The binder covered a patch of loops and short strands, bordered by a helix, on a CopZ zinc binding domain-containing protein from Selenihalanaerobacter shriftii. All structures and outcomes came from computational prediction, and real binding may differ.

Target sequence: MSDCGCDCGCNDVQSKEQESNLLECPTCGEEGKGVPFDVIKTFINKDLRRDITNGEFYICLNSKCKTAYYNKNGDYLFSINGIQKPIWFKEGSKPKIACYCNDITYEQVKKAVNQYDLRSWKEIVLHYNEKIICKCSKLNPTGECCSDNFNKVIDRF

Starting 77-residue minibinder: QRERERRRESFEVNVNGVTYHVNLYSSREAARAFSALMDKAEERKNPKLMKDFGFFPLKDIEMLIALAEKLGLEIEQ

Predicted starting complex, target first:
């Protein structure tokens, strides 16, 4: 019954970290999604985080909004211009990354599908890498599994 | 903590025909102004400015004023 090709061990749906808290983005007003602080450590370098060592953070899901992350207290905002890796759904962000854990871009998916007729996440990951890595709660900008987005990227090509 | 600095409680700035009234009491207007200013910096293809202002403490309106001034925009108090 699995609909995705990624089962990275962080898919325990009973975990409330997977049940996002919602908070409006202070910039655009759209509801953003809570992310684990490990995501903040991955996407915001230490110099920009300064003395921020923990906290409840959210990702802005609006593709047209320049805000990447913000905290619950309304004290801090991180722009997409201050992040260490682009967020795939934000307009103007390049490269478009399809799988953050395994470092696979949209261009690499396109090549894998068109040149090698590889049409599953597992095939494509193993084409480019010696092994599969699943650490989405740390490496994905939303803290979620990449499989739904990856499958959509495959279907584009 | 920052009472010895400029104690501006608010300012206005117009960006592309939209006026933002930023004050110490509403992070939403500050965040919207920041977004508009960063769009303006991107239009000007100023990578140093975009890098320097990639982080914004929402209660530091002096940072927004500095960004607006570096973009050549008029500030009203």
């Amino acid at each position: 019954m699995s609909d995705c090709g990624c089962d990275c061990g962080c898919n325990d749906v009973q975990s409330k970290e997977q049940e996002s808290n919602l908070l409006e983005c202070p910039t655009c007003g759209e509801e953003g999604k809570g992310v684990p602080f490990d995501v903040i450590k991955t996407f915001i370098n230490k110099d920009l985080r300064r003395d921020i060592t923990n906290g409840e953070f959210y990702i802005c899901l609006n593709s047209k909004c320049k805000t990447a992350y913000y905290n619950k207290n309304g004290d801090y905002l991180f722009s997409i211009n201050g992040i260490q890796k682009p967020i795939w759904f934000k307009e103007g962000s390049k490269p478009k990354i399809a799988c953050y854990c395994n470092d696979i871009t949209y261009e690499q998916v396109k090549k894998a599908v068109n040149q090698y007729d590889l049409r599953s996440w597992k095939e494509i990951v193993l084409h480019y890498n010696e092994k599969i890595i699943c650490k989405c709660s740390k490496l994905n900008p939303t803290g979620e599994c990449c499989s739904d987005n990856f499958n959509k990227v495959i279907d584009r090509f | 903590q920052r009472e010895r600095e400029r104690r501006r409680e608010s300012f206005e700035v117009n960006v592309n025909g939209v006026t933002y009234h930023v004050n110490l009491y509403s992070s939403r207007e500050a965040a919207r102004a920041f977004s508009a200013l960063m769009d303006k910096a991107e239009e000007r293809k100023n990578p140093k400015l975009m890098k320097d202002f990639g982080f914004f403490p929402l209660k530091d309106i002096e940072m927004l004023i500095a960004l607006a001034e570096k973009l050549g925009l008029e500030i009203e108090q």

Each mutant was built on the best binder so far, the incumbent, and compared with it. The starting design had no reliable binding pose.

The first mutant, A31R/G54K/F55V/L58N, altered the binder's first helix and the loop before its third, with no defined contacts to lose. In the computational screen, it was predicted to weaken binding. Its placement also remained uncertain, leaving no structural explanation.

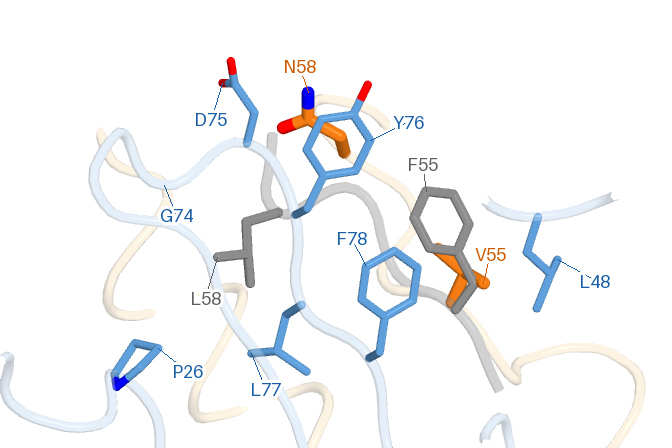
F55V and L58N near target Pro26, Leu48 and Gly74 to Phe78, with old side chains gray, new ones orange and target residues blue. In every panel, a dashed line is a polar contact in that particular model; only those that persist from model to model count as bonds in the text.

R32L/G54T/F55M/F56W changed the same unplaced helix and loop. Versus the incumbent, it was expected to bind worse. No dependable pose emerged to show why.

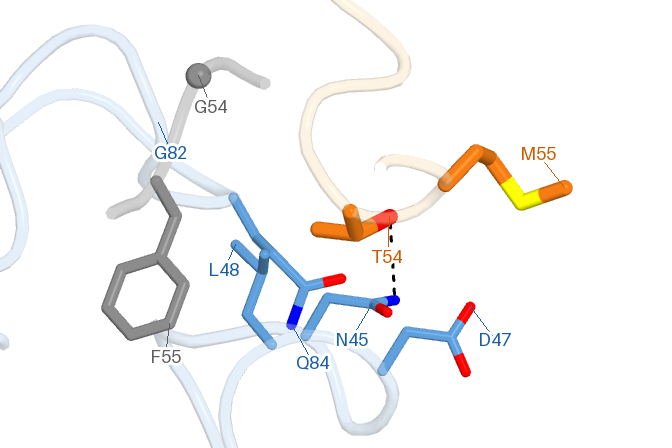
G54T and F55M near target Asn45, Asp47 and Leu48, with the old binder overlaid on the new pose.

M38K/G54Q replaced a helix methionine and a loop glycine, neither with established contacts. With both installed, the binder was predicted to be far superior, and it became the incumbent. Gln54 paired its backbone with target Ser79, hydrogen-bonded to target Asn45 and rested against target Asn81 and Gly82. Lys38 met target Ser79 and hydrogen-bonded to target Asn81, despite lying near the like-charged target Lys66. These polar contacts probably fixed the pose, though neither mutation was tested alone.

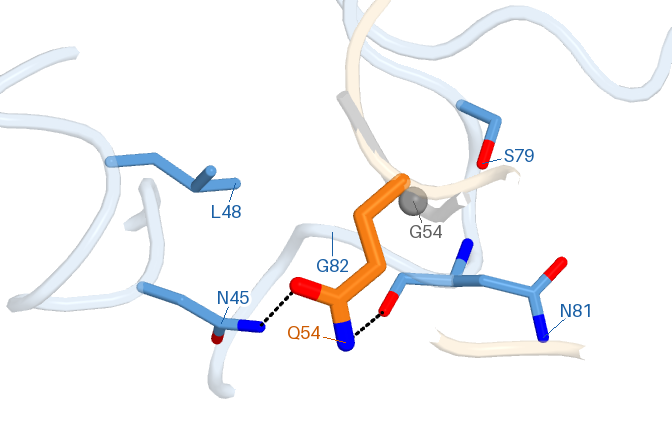
G54Q beside target Asn45, Leu48, Ser79, Asn81 and Gly82.

S27L/F55V replaced a helix serine that grazed target Pro26 and a loop phenylalanine lying against target Leu48, Tyr76 and Phe78. Against the incumbent, it was predicted to leave a much poorer binder. The pose became uncertain, perhaps because this background depended on the ring's hydrophobic contacts.

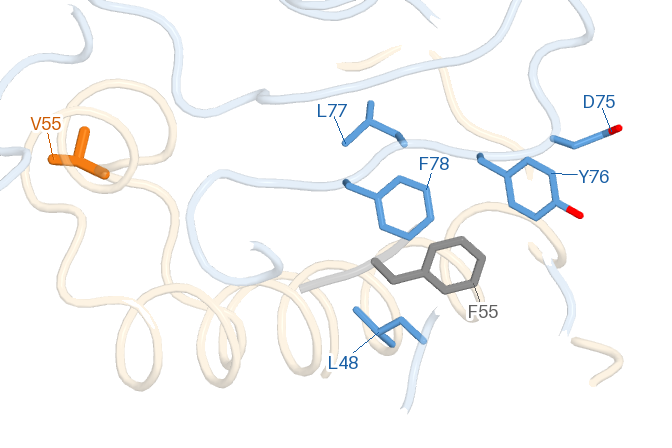
F55V overlaid on the earlier pose, near target Leu48, Tyr76 and Phe78.

R28P/A31Q/F55W/L58M changed Phe55 and three binder residues around target Pro26. Arg28 brushed it, Ala31 sat against it and target Thr27, and Leu58 touched it along with target Gly74 and Leu77. In the modelled complex, the mutant sharply reduced affinity. No reliable pose remained; helix strain from proline or crowding by larger side chains may have contributed.

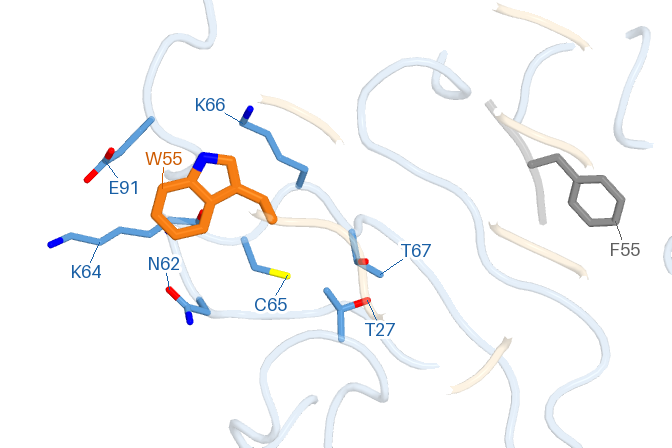
F55W overlaid on the earlier pose, with target Thr27 and Lys64 to Thr67.

F55V/P57N removed the ring at binder position 55 and a loop proline that skimmed target Gly74 and Asp75. The net prediction was poorer binding. Val55 reached only target Phe78, Asn57 met target Tyr76, and the backbone bond of binder Leu58 moved from target Gly74 to Asp75. Binder Gln54 also lost its bond to target Asn45. Reduced packing and a shifted loop plausibly accounted for the decline.

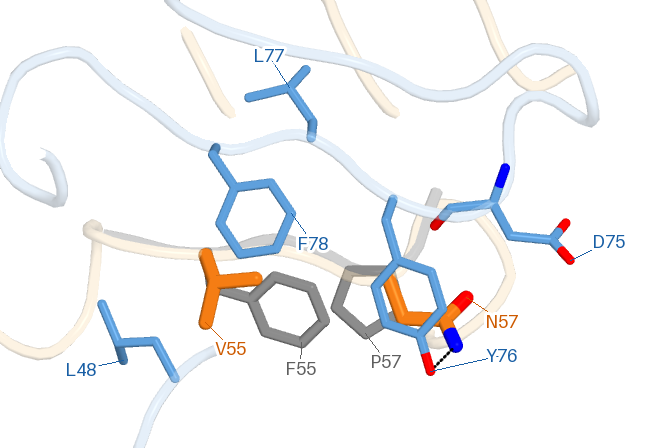
F55V and P57N beside target Leu48 and Asp75 to Phe78.

K38E/P57N replaced the same proline and reversed the charge of the binder lysine touching target Ser79 and Asn81. The screen predicted stronger binding, and this mutant became the incumbent. Glu38 lay against target Lys66 and hydrogen-bonded to target Ser79 and Asn81, while Asn57 touched target Asp75. Relief of charge repulsion probably helped, although the bond to target Asn45 was lost and neither mutation was isolated.

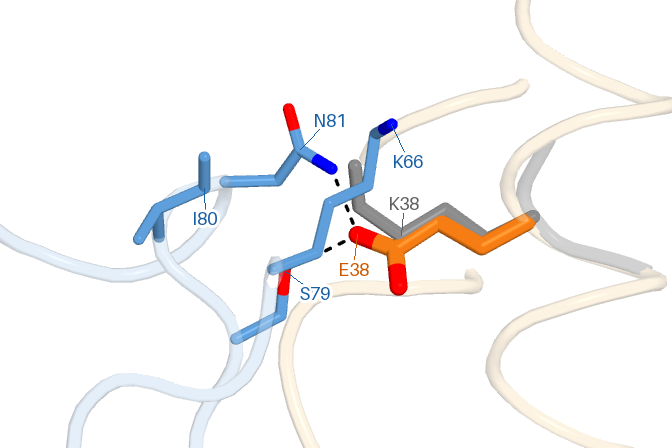
K38E beside target Lys66, Ser79 and Asn81.

E3L/E38M/M50A/Q54L replaced both binder residues bonded to target Ser79 and Asn81, Glu38 and Gln54. Glu3 had no steady contact, and Met50, in the second helix, only grazed target Asn81. Versus the incumbent, the mutant was expected to bind far worse. It could not be placed reliably, possibly because methionine and leucine could not reproduce the side-chain hydrogen bonds.

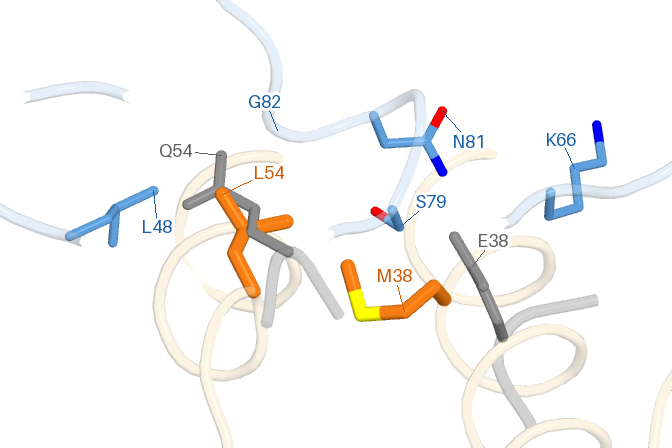
Q54L and E38M near target Leu48, Lys66, Ser79 and Asn81.

A31R/E38D/F55V/F56A altered the binder's contacts with target Pro26 and Thr27 (Ala31), Ser79 and Asn81 (Glu38), and Phe78 (Phe55). Phe56 had bonded to target Leu77 through its backbone. With these mutations installed, the binder was predicted to be markedly inferior. The pose became undefined, and with so many contacts disturbed, no single cause could be assigned.

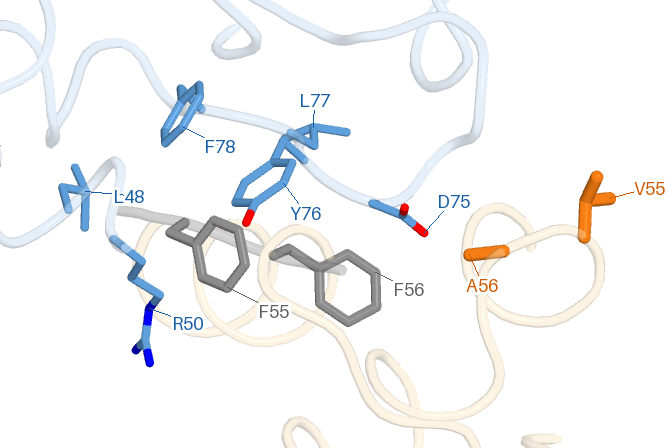
F55V and F56A overlaid on the earlier pose, near target Leu48 and Tyr76 to Phe78.

A31Y/D39E enlarged the binder alanine facing target Pro26 and Thr27 and lengthened a helix aspartate salt-bridged to target Lys66. Against the incumbent, it was predicted to give a much poorer binder. Tyr31 reached target Pro26, Gly74 and Leu77 and bonded to the target backbone, but binder Leu58 lost its contact with Pro26 and its bond to Gly74. Glu39 made no steady contact. The ring apparently displaced the loop, and the lost salt bridge may have added to the cost.

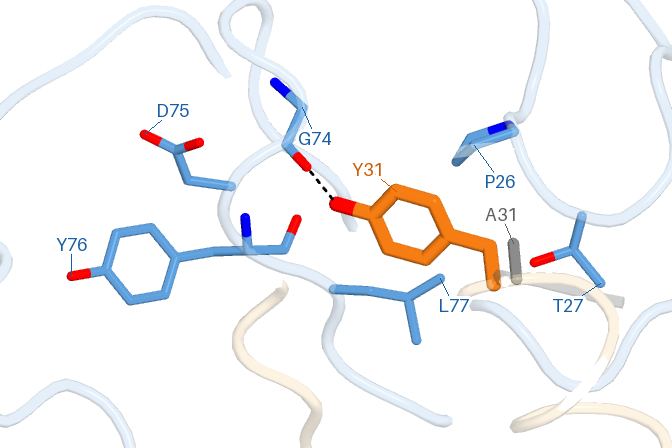
A31Y beside target Pro26, Thr27 and Gly74 to Leu77.

S35D/E38D replaced a helix serine that brushed target Thr27 and shortened the glutamate bonded to target Ser79 and Asn81. In the modelled complex, affinity fell steeply. Asp35 touched target Thr27 and Asp38 formed a salt bridge with target Lys66, but both hydrogen bonds from position 38 vanished, as did one from binder Phe53 to target Ser79. Aspartate seemed too short to serve both the lysine and the polar pair.

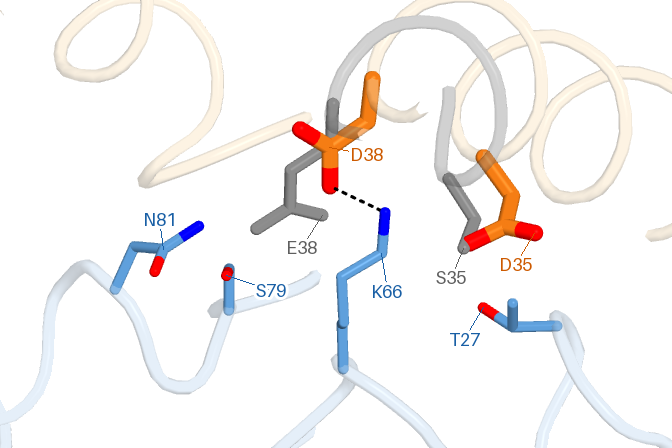
E38D and S35D beside target Thr27, Lys66, Ser79 and Asn81.

S27L/S35Q/F55V/F56I changed Ser27, now without steady contact, and Ser35, which skimmed target Thr27. It also replaced the phenylalanines lying against target Leu48, Tyr76 and Phe78 and bonded to target Leu77. The net prediction was improved binding, making this mutant the incumbent. Leu27 met target Gly74, while Gln35 lay against target Thr27 and Lys66 and bonded to that lysine's backbone. Ile56 kept the backbone bond to target Leu77 and added packing, and binder Lys59 gained a bond to target Asn73.

Val55 touched only target Phe78, and the bond from binder Phe53 was lost. Because S27L/F55V had fared badly on an earlier background, the gain probably depended on the accompanying mutations or the intervening K38E/P57N.

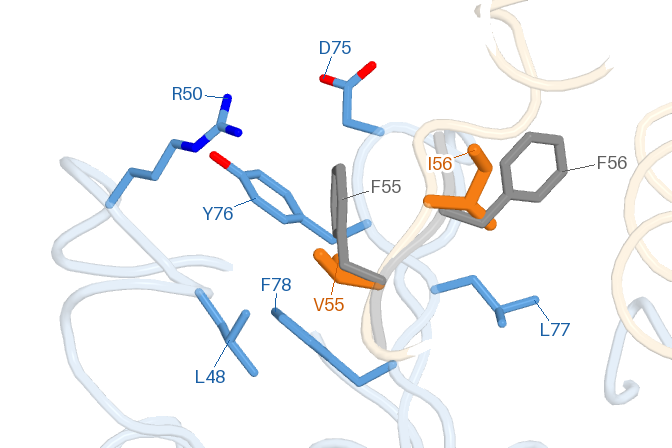
F55V and F56I beside target Leu48 and Tyr76 to Phe78.

L58S/K59N replaced the loop leucine resting on target Pro26, Gly74 and Leu77 and the lysine bonded to target Asn73 and salt-bridged to target Asp75. The screen predicted much weaker binding. No trustworthy pose survived, presumably because this end of the loop lost both hydrophobic bulk and a complementary charge.

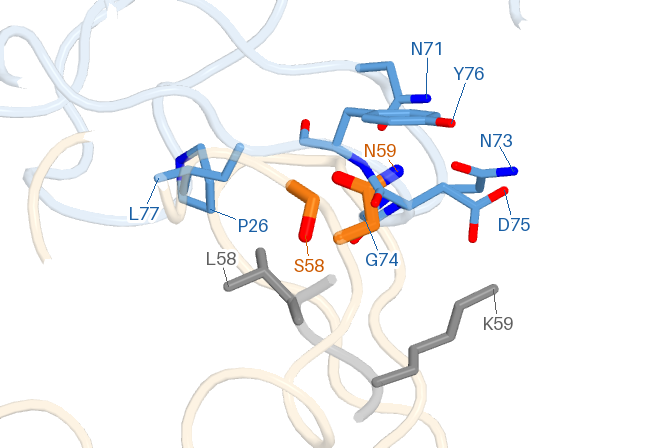
K59N and L58S overlaid on the earlier pose, near target Pro26, Asn73, Asp75 and Leu77.

L24A/Q54E changed a loop leucine without steady target contact and the glutamine that touched target Leu48 and Gly82 and bonded to target Ser79 and Asn81. Versus the incumbent, it was expected to bind far worse. Its placement was uncertain. Glutamate lacks glutamine's side-chain hydrogen-bond donor, which may have mattered, although L24A could also have loosened the binder's fold.

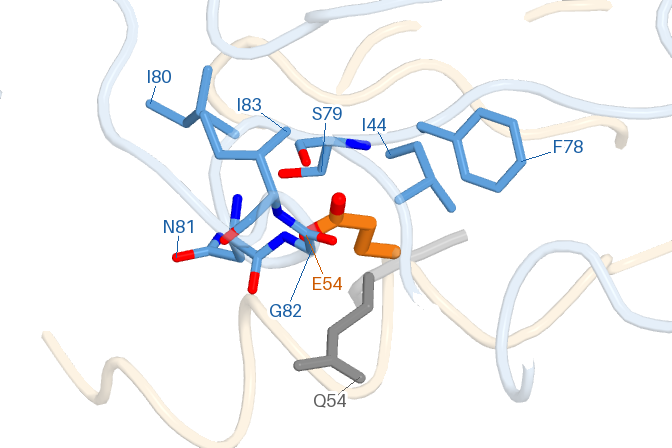
Q54E overlaid on the earlier pose, near target Phe78 to Ile83.

R28W/N57Y put aromatic rings in place of an arginine skimming target Cys25 to Gly29 and an asparagine touching target Asp75. With them installed, the binder was predicted to be far inferior. The pose was unresolved; the rings may have been too bulky, but no contacts were available to confirm this.

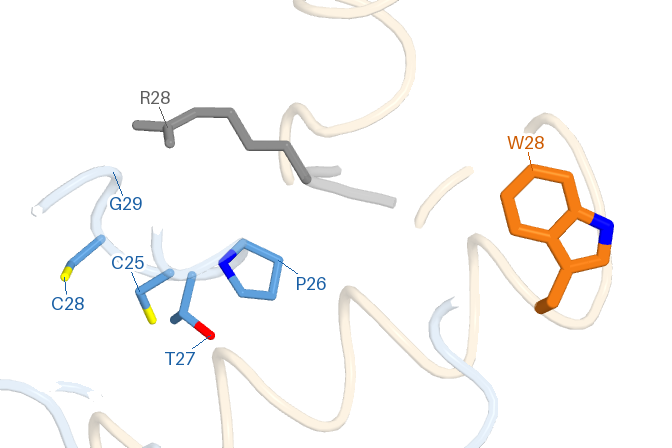
R28W overlaid on the earlier pose, beside target Cys25 to Gly29.

E3L/S26N/E38V/I65A changed three binder residues without steady target contact, together with Glu38, which engaged target Lys66, Ser79 and Asn81. Against the incumbent, it was predicted to leave a much poorer binder. It had no dependable pose. Valine offered neither charge nor side-chain hydrogen bonds, a likely cause, though effects on the fold could not be excluded.

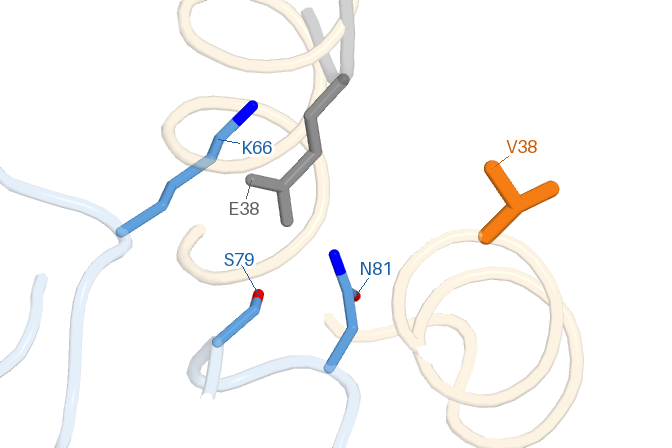
E38V overlaid on the earlier pose, near target Lys66, Ser79 and Asn81.

R28W/E38Q replaced the arginine skimming target Cys25 to Gly29 and neutralized the glutamate engaging target Lys66, Ser79 and Asn81. In the modelled complex, the mutant reduced affinity. Trp28 lay against target Cys28 and Gly29, and Gln38 kept target Lys66 and Ser79 but lost Asn81. Binder Gln35 also parted from target Lys66, and binder Phe34 from target Leu77. The new packing apparently did not offset the loosened helix contacts.

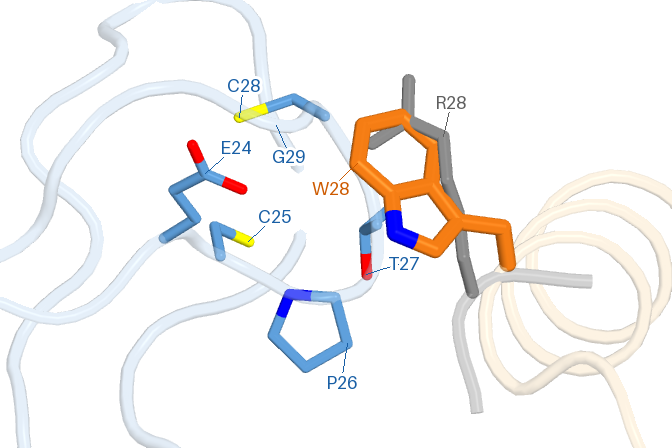
R28W beside target Glu24 to Gly29.

The best design was therefore the S27L/S35Q/F55V/F56I mutant, which also carried Glu38, Gln54 and Asn57 forward. It had a confidently modelled interface and was predicted to bind far better than the start.

Final sequence: QRERERRRESFEVNVNGVTYHVNLYSLREAARAFQALEDKAEERKNPKLMKDFQVINLKDIEMLIALAEKLGLEIEQ

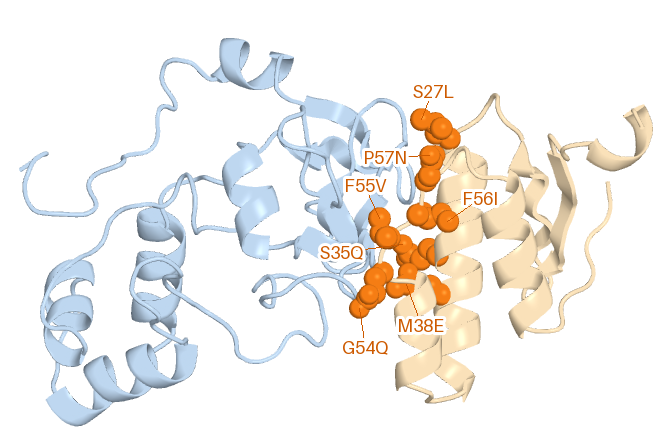
The final complex, with the target pale blue, the binder pale orange and side chains that differ from the start as orange spheres.

Overall, the predictions favored a binder loop running along target Asn73 to Gly82, held by backbone hydrogen bonds from positions 54, 56 and 58. Its preferred side chains were glutamine at 54, hydrophobic residues at 55, 56 and 58 against target Phe78, Leu77 and Pro26, asparagine at 57, and lysine at 59 opposite target Asp75. On the helix, they favored leucine at 27, a small alanine at 31 and glutamine at 35. Glutamate at 38 reached target Ser79 and Asn81 and, with binder Asp39 and Glu42, surrounded target Lys66 with negative charge.

The predictions disfavored bulk at 31, tryptophan or proline at 28, shortening or neutralizing Glu38, leucine or glutamate at 54, and small polar residues at 58 and 59. Valine at 55 succeeded in only one context. Because every mutant combined several mutations, these preferences remained inferences from groups of changes.